The target is an acylphosphatase from Spirochaetota, possibly a single domain of the full protein. The site combines a helical face with the neighbouring strands, offering hydrophobic side chains, charged groups and exposed backbone.

The target sequence is: MISRLYNFRGYVQNVGFRSFVRNIVTQYGITGWVQNMSDGSVSALFEGEKSNIDNAIAKIVNGNGIVEVTDFVVVEEKYLQQRCFKSFFIKF

The starting design, a 93-residue minibinder, is: MSRNERMTREFVKSVPPEDRAQARRVARLRARALRNPNLSVRSARRFYRAARRLYRILRKNGPPLARAIILVAYRFARRTYRRALRRARRGRQ

Here is the predicted structure of the unmutated complex.
């Protein structure tokens, strides 16, 4: 099990992106959080199996006709023995 | 390490070995486009065609992370090419 911290740029604030991410990642058993950043980007921490995280990222980047990711990176990745978060939540 | 360098490393690692040369080429062309907001039509077309080719290879059966990264790169390349064409047609820089 891994933890990955992502940063997304694009049309990702004030367009329902955080809810879009939450709806996708919960389908893949991912826990963690998603947060708007002051620079207009969105950061998200995903805990789960690597393959599930990769599948979720593919759906998030694909978008829904309104949200559009123009750039994303893995800021940090680490191995987890167990989850730190019980759910996936929007962090303020 | 820069944001672009991190994305490039993840991209090259994510593609199947047989596609890594093309992934590196797309990454180099992307880096050039990021450094030059007024890329020539010829340079923007090379980037667009390279990204489109790899996108078509990976879109259906590529690893999910590779599909995500190439989609982002392809969208950027397409916008870059459209901008370059508009600049050339209007005579504005």
């Amino acid at each position: 099990m891994i933890s990955r911290l992502y940063n997304f740029r694009g049309y990702v604030q004030n367009v329902g992106f955080r809810s879009f991410v939450r709806n996708i990642v919960t389908q893949y058993g991912i826990t963690g959080w998603v947060q708007n950043m002051s620079d207009g980007s969105v950061s998200a921490l995903f805990e789960g199996e690597k393959s599930n995280i990769d599948n979720a990222i593919a759906k998030i980047v694909n978008g829904n006709g309104i949200v559009e990711v123009t750039d994303f990176v893995v800021v940090e990745e680490k191995y987890l023995q167990q989850r730190c978060f019980k759910s996936f939540f929007i962090k303020f | 390490m820069s944001r672009n360098e991190r994305m490039t490393r993840e991209f090259v690692k994510s593609v199947p070995p047989e596609d890594r040369a093309q992934a590196r080429r797309v990454a180099r062309l992307r880096a050039r486009a990021l450094r030059n907001p007024n890329l020539s039509v010829r340079s923007a077309r090379r980037f667009y065609r390279a990204a489109r080719r790899l996108y078509r290879i990976l879109r259906k059966n590529g690893p999910p992370l590779a599909r995500a990264i190439i989609l982002v790169a392809y969208r950027f390349a397409r916008r870059t090419y459209r901008r370059a064409l508009r600049r050339a047609r209007r005579g504005r820089q």

Nothing here was measured: all structures and effects on binding are computational predictions.

At the start, the binder's helix 1 meets target strand residues N7, R9, D71 and V73, and its helix 2 also reaches target D71. Binder helix 4 runs across target helical residues D54, N55, I57, V61 and N62 and strand residues E68, T70 and F72. Each trial makes replacements in the best design so far and is compared with it.

Is it true that E10Q/F76N/Q93N would impair recognition of the target? No, recognition is predicted to improve. None of the old residues touches the target consistently. Now binder Q10 in helix 1 hydrogen-bonds to the backbone of target V74, and binder N76 in helix 4 to that of target T70, while loop residue 93 stays uninvolved. Amides suit exposed strand backbone, but no single replacement can be credited. All three are carried forward.

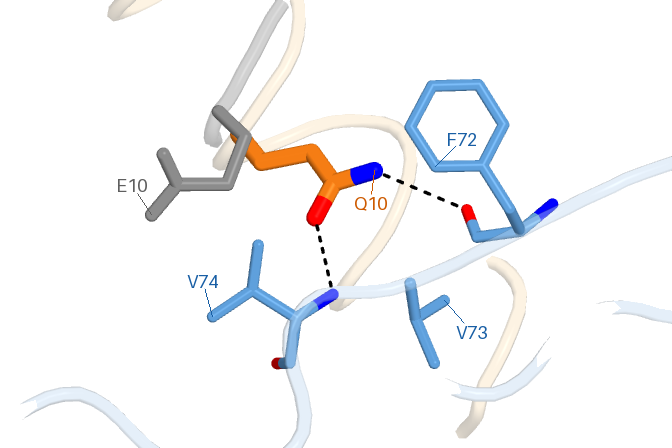
E10Q beside target F72, V73 and V74, with the old side chain in gray, the new one in orange and target residues in blue. These views use one predicted model apiece and draw its polar contacts as dashes; the text follows the consensus of the predictions, so the two can differ.

Does M7F qualify as a variant that improves binding? It does; predicted binding goes up. In helix 1, the methionine rests against target D71 and V73, whereas the phenylalanine only grazes them. The benefit may be indirect, since binder R6, Q10 and L65 gain contact with target V75, V73 and D54, respectively. M7F is kept.

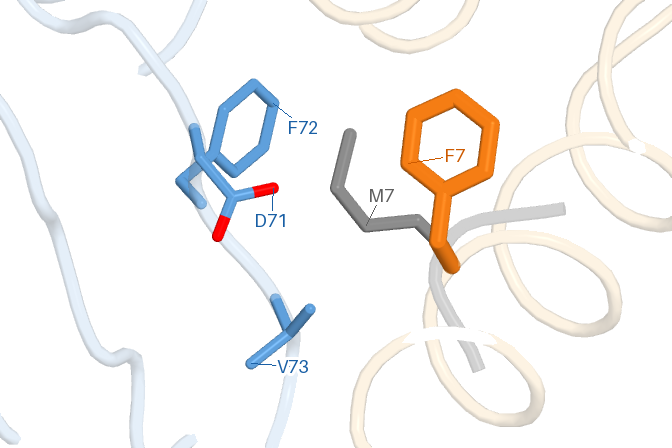
M7F with target D71, F72 and V73.

With R3I, does the binder hold the target any differently? Yes, its predicted hold is far weaker. Binder R3, in helix 1, hydrogen-bonds to the side chain and backbone of target N7 and forms a salt bridge with target D71, despite lying near the positive target R9. Isoleucine retains only contact with target V73, and binder R6 loses its contacts too. The missing polar bonds probably matter, and R3 stays.

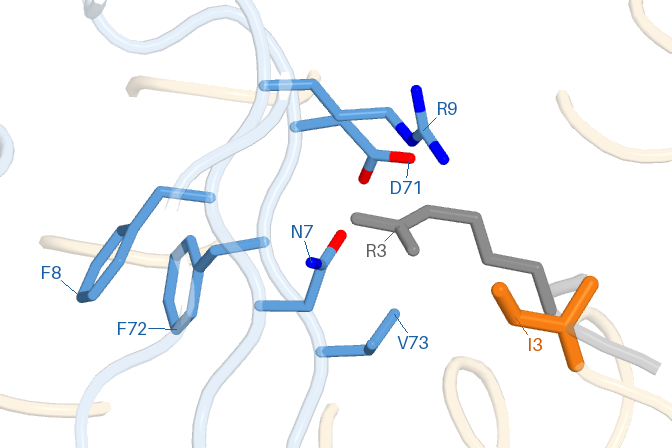
R3I with target N7, R9, D71 and V73.

Is P64D expected to increase affinity? No, a large decrease is expected. Both proline and aspartate at this helix 4 position sit against target D54 and N55, but binder A68 now loses target V61. A negative charge beside target D54 may be unwelcome, or the rigid proline may help position the helix. P64 is retained.

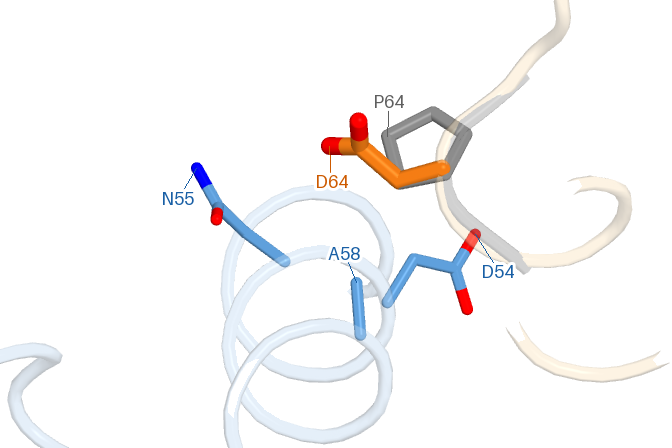
P64D with target D54, N55 and A58.

Is R3Q/R6A/R30K likely to harm binding? Yes, it is predicted to be very harmful. The replacements remove binder R3's bonds to target N7 and D71, binder R6's hydrogen bond to the target V75 backbone, and the helix 2 arginine that also pairs with target D71. The variant cannot be placed reliably on the target, so its contacts are unknown and the blame cannot be divided. It is dropped.

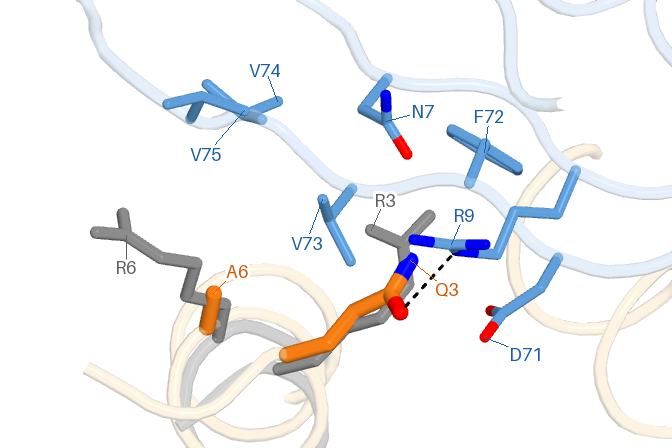
R3Q and R6A with target N7, R9, D71, V73 and V75.

How does R3Y affect binding? Very unfavourably, by prediction. Tyrosine lies against target R9, D71 and V73 and hydrogen-bonds to the target F72 backbone, but arginine's bonds to target N7 and D71 are gone. Binder L65 and A68 also lose target D54 and I57. The new bond apparently cannot make up for these losses, so R3 remains.

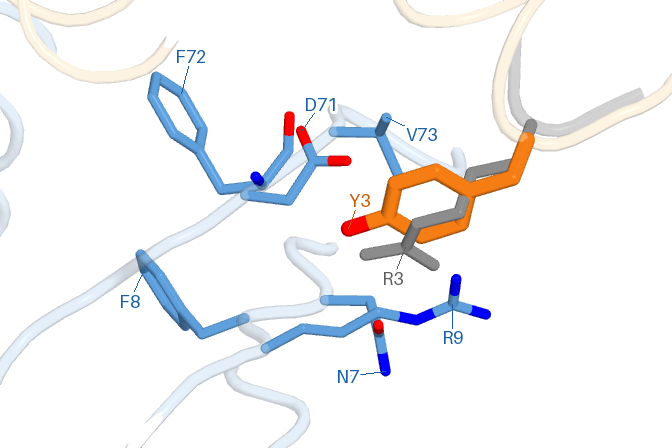
R3Y with target N7, R9, D71, F72 and V73.

Would Q10R impair recognition of the target? Yes, predicted recognition is severely impaired. Glutamine touches target V73 and V74 and hydrogen-bonds to the latter's backbone. Arginine still touches V74 and gains a salt bridge with target E77, but gives up the backbone bond and approaches the positive target R4. That lost bond and the like charges plausibly outweigh the salt bridge. Q10 stays.

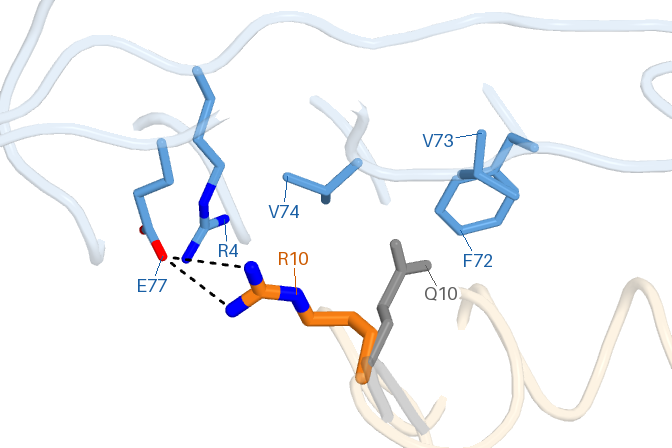
Q10R with target R4, V73, V74 and E77.

If only variants that improve binding are worth making, does Q10Y qualify? It does not; predicted binding goes down. Tyrosine hydrogen-bonds to target R4 and Y6 and leans on target Y6, F72 and V74. Like arginine, though, it lacks glutamine's bond to the V74 backbone, which suggests that this particular bond matters. Binder L65 and A68 also lose target F72 and V61. The variant is set aside.

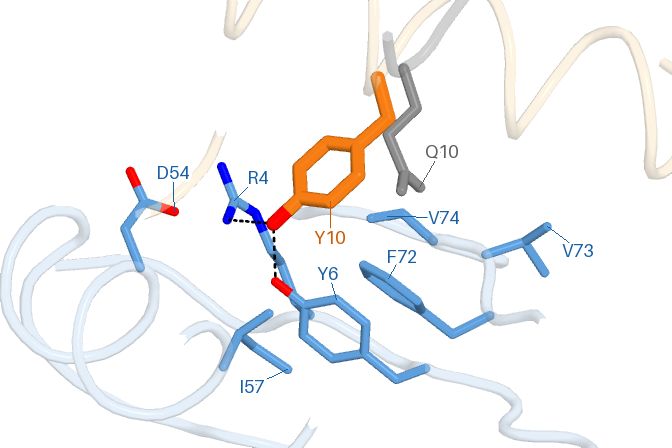
Q10Y with target R4, Y6, F72 and V74.

Does swapping in A68Y change the binder's grip? Yes, the modelled grip is much weaker. The helix 4 alanine nestles among target I57, V61 and F72. Tyrosine instead meets target D54, I57 and A58, while binder P64 and L65 lose contacts. The ring seems too large for this hydrophobic spot and may push the helix out of place. A68 is kept.

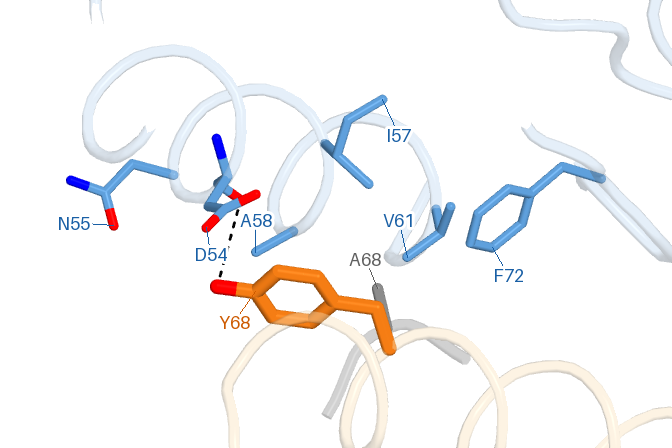
A68Y with target D54, I57, A58, V61 and F72.

Should R3F/L71K/R75N raise affinity? No, a large drop is expected. Binder F3 covers target R9, D71, F72 and V73 without arginine's polar bonds. In helix 4, K71 hydrogen-bonds to target N62, which leucine only brushed, but N75 loses arginine's bonds to the backbone of target V61 and N62. Losses in both helices may contribute, and none of these replacements is carried forward.

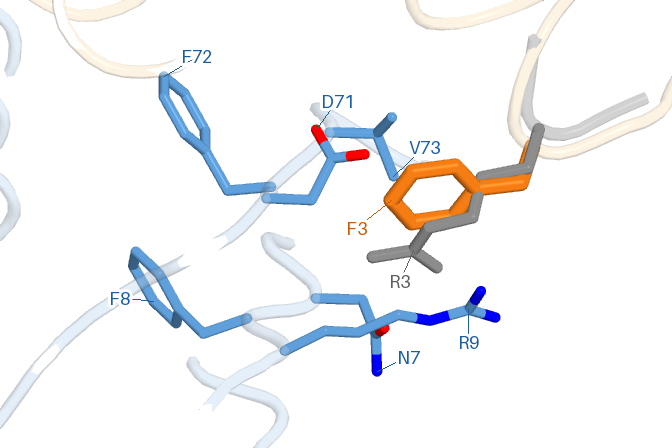
R3F with target R9, D71, F72 and V73.

Is R6S/Q10R/N76F likely to be harmful? Yes, predicted binding suffers greatly. Binder positions 6, 10 and 76 lose their hydrogen bonds to the backbone of target V75, V74 and T70, respectively. Of the new residues, only R10 keeps a lasting contact, with target V74. Q10R alone was already very damaging, so this trial says little about the other two replacements. The best design so far is unchanged.

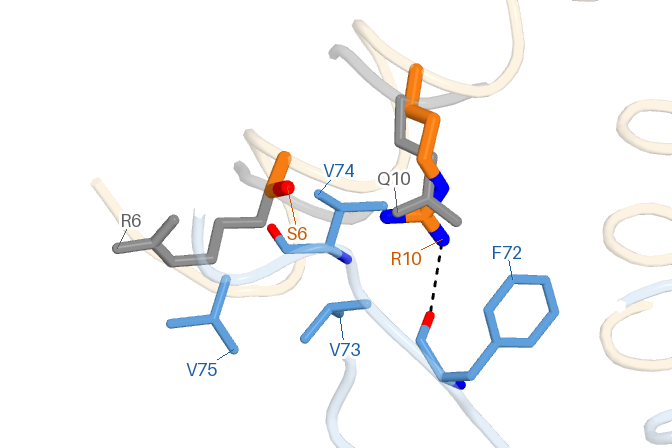
Q10R and R6S with target V73, V74 and V75.

What is the effect of R75L on binding? It is unfavourable; predicted binding weakens. Arginine reaches from helix 4 to hydrogen-bond with the backbone of target V61 and N62. Leucine cannot donate such bonds and finds no lasting partner, while binder A68 trades target V61 and F72 for A58. The arginine probably helps hold the helix in position, and it stays.

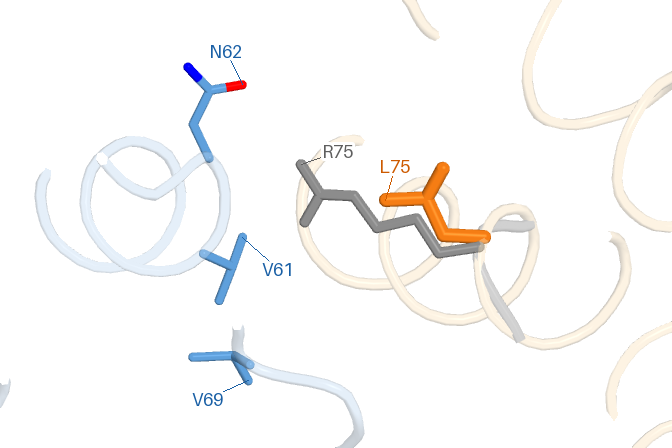
R75L with target V61, N62 and V69.

Is it true that F7W/Q10M/L65K would impair recognition? Yes, a severe impairment is predicted, with no dependable bound arrangement. Tryptophan enlarges a residue that skims target D71 and V73, methionine removes the amide bonded to target V74, and lysine puts a charge where helix 4's leucine touches target D54 and F72. Any of these could be responsible, and all are discarded.

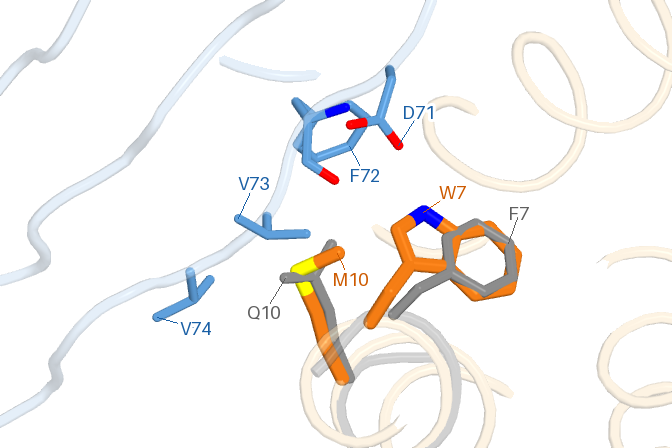
Q10M and F7W, overlaid on the earlier design's pose, with target D71, F72, V73 and V74.

Does Y81L count among the variants that improve binding? It does; predicted binding rises. Neither tyrosine nor leucine at this helix 4 position makes lasting contact with the target. Elsewhere, binder R3 settles against target D71, while binder Q10 and V72 lose some nonpolar contact. These shifts do not explain the gain. Y81L joins the best design so far.

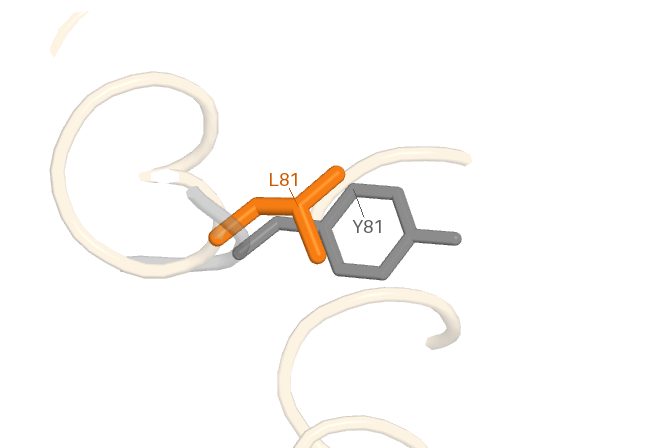
Y81L, with no target residue close enough to be drawn.

With I69G, does the binder hold on any differently? Yes, it is predicted to hold on better. The helix 4 isoleucine presses against target F72, which glycine hardly reaches. Binder F7 now meets F72, and binder Q10 bonds to its backbone and regains target V73, although binder R6, L65 and A68 each give up some contact. Removing bulk may let helix 1 settle closer to the strand. I69G is carried forward.

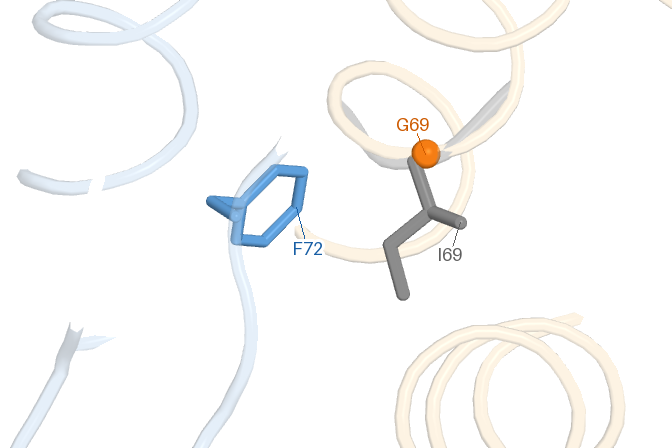
I69G with target F72.

Is R75E expected to increase affinity? No, a large decrease is expected. By now binder R75 hydrogen-bonds to the backbone of target V61, N62 and V69 and lies against target E68. Glutamate keeps none of this, and binder F7 and V72 lose contacts too. Like leucine, it cannot donate hydrogen bonds, and its negative charge near target E68 may add to the cost. R75 remains.

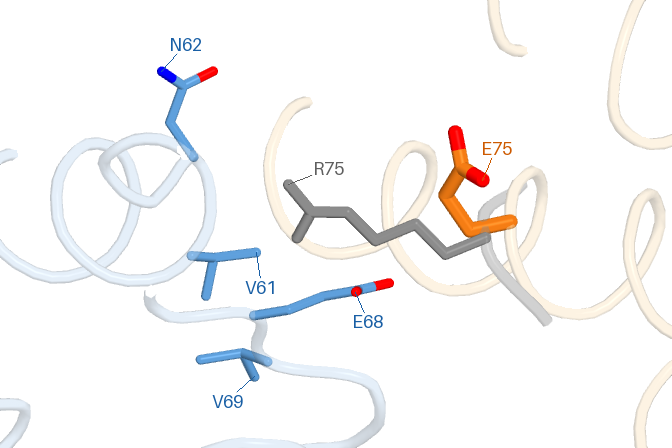
R75E with target V61, N62, E68 and V69.

Is R6I likely to harm binding? No, it is predicted to be about neutral. Isoleucine keeps this helix 1 position against target V73 but loses arginine's hydrogen bond to the target V75 backbone. That bond appears dispensable here, provided the nonpolar contact survives. With no clear gain, R6 stays.

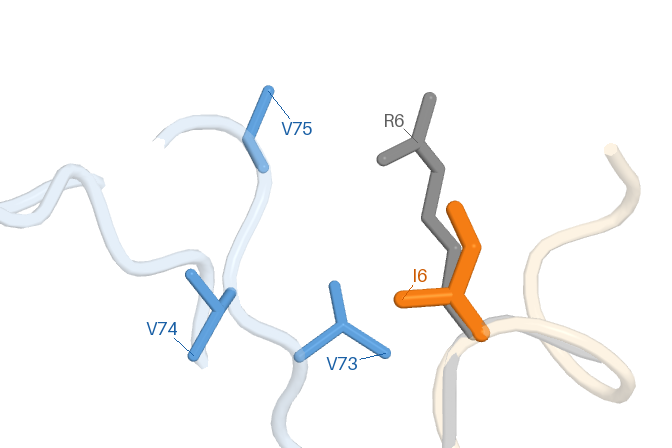
R6I with target V73, V74 and V75.

How does R3Y affect binding in a design that now carries Y81L and I69G? Predicted binding is about the same. This time tyrosine preserves arginine's hydrogen bonds to the side chain and backbone of target N7 and touches target R9, D71, F72 and V73, although the salt bridge is lost. The contrast with the earlier R3Y trial suggests that reaching N7 matters more than charge, and depends on the rest of the design. R3 is retained.

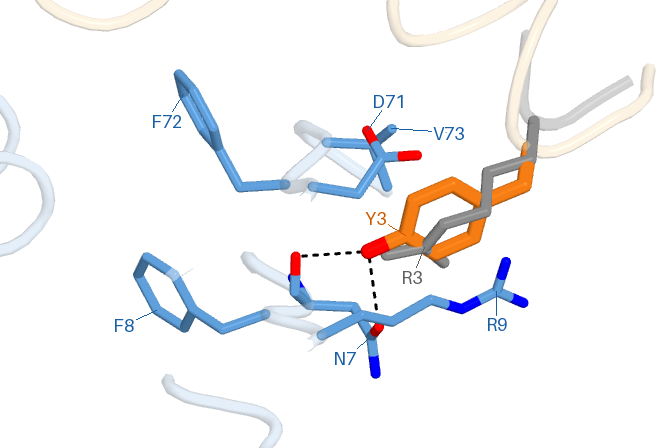
R3Y with target N7, R9, D71, F72 and V73.

The best design overall carries M7F/E10Q/I69G/F76N/Y81L/Q93N. Its predicted binding is far better than that of the starting design, and its interface is modelled with confidence.

Its sequence is: MSRNERFTRQFVKSVPPEDRAQARRVARLRARALRNPNLSVRSARRFYRAARRLYRILRKNGPPLARAGILVAYRNARRTLRRALRRARRGRN

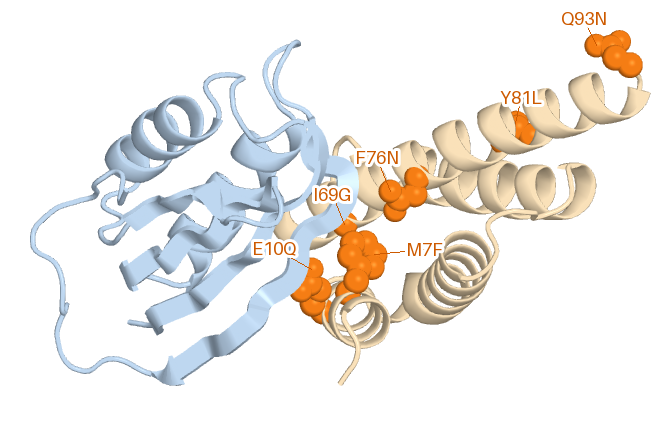
The whole final complex, with the target in pale blue, the binder in pale orange and side chains that differ from the start as orange spheres.

What does this target want from a binder? The predictions favour well-placed hydrogen bonds around a snug hydrophobic centre. Binder position 3 needs to reach target N7, as arginine does and tyrosine can in the right setting. Position 10 favours glutamine, bonded to the backbone of target F72 and V74, and position 75 favours arginine, bonded to that of target V61, N62 and V69. Binder N76 bonds to target T70 and binder R30 pairs with target D71, though neither was tested alone.

Around target F72, the predictions favour phenylalanine at binder position 7, with small residues at 68 and 69. Binder L65, L71 and V72 supply further nonpolar contact, proline suits position 64, and position 6 accepts arginine or isoleucine against target V73. The things to avoid are bulk at 68, acidic side chains at 64 or 75, arginine or tyrosine at 10, and replacements that give up the bonds to target N7, even when they bring new contacts elsewhere.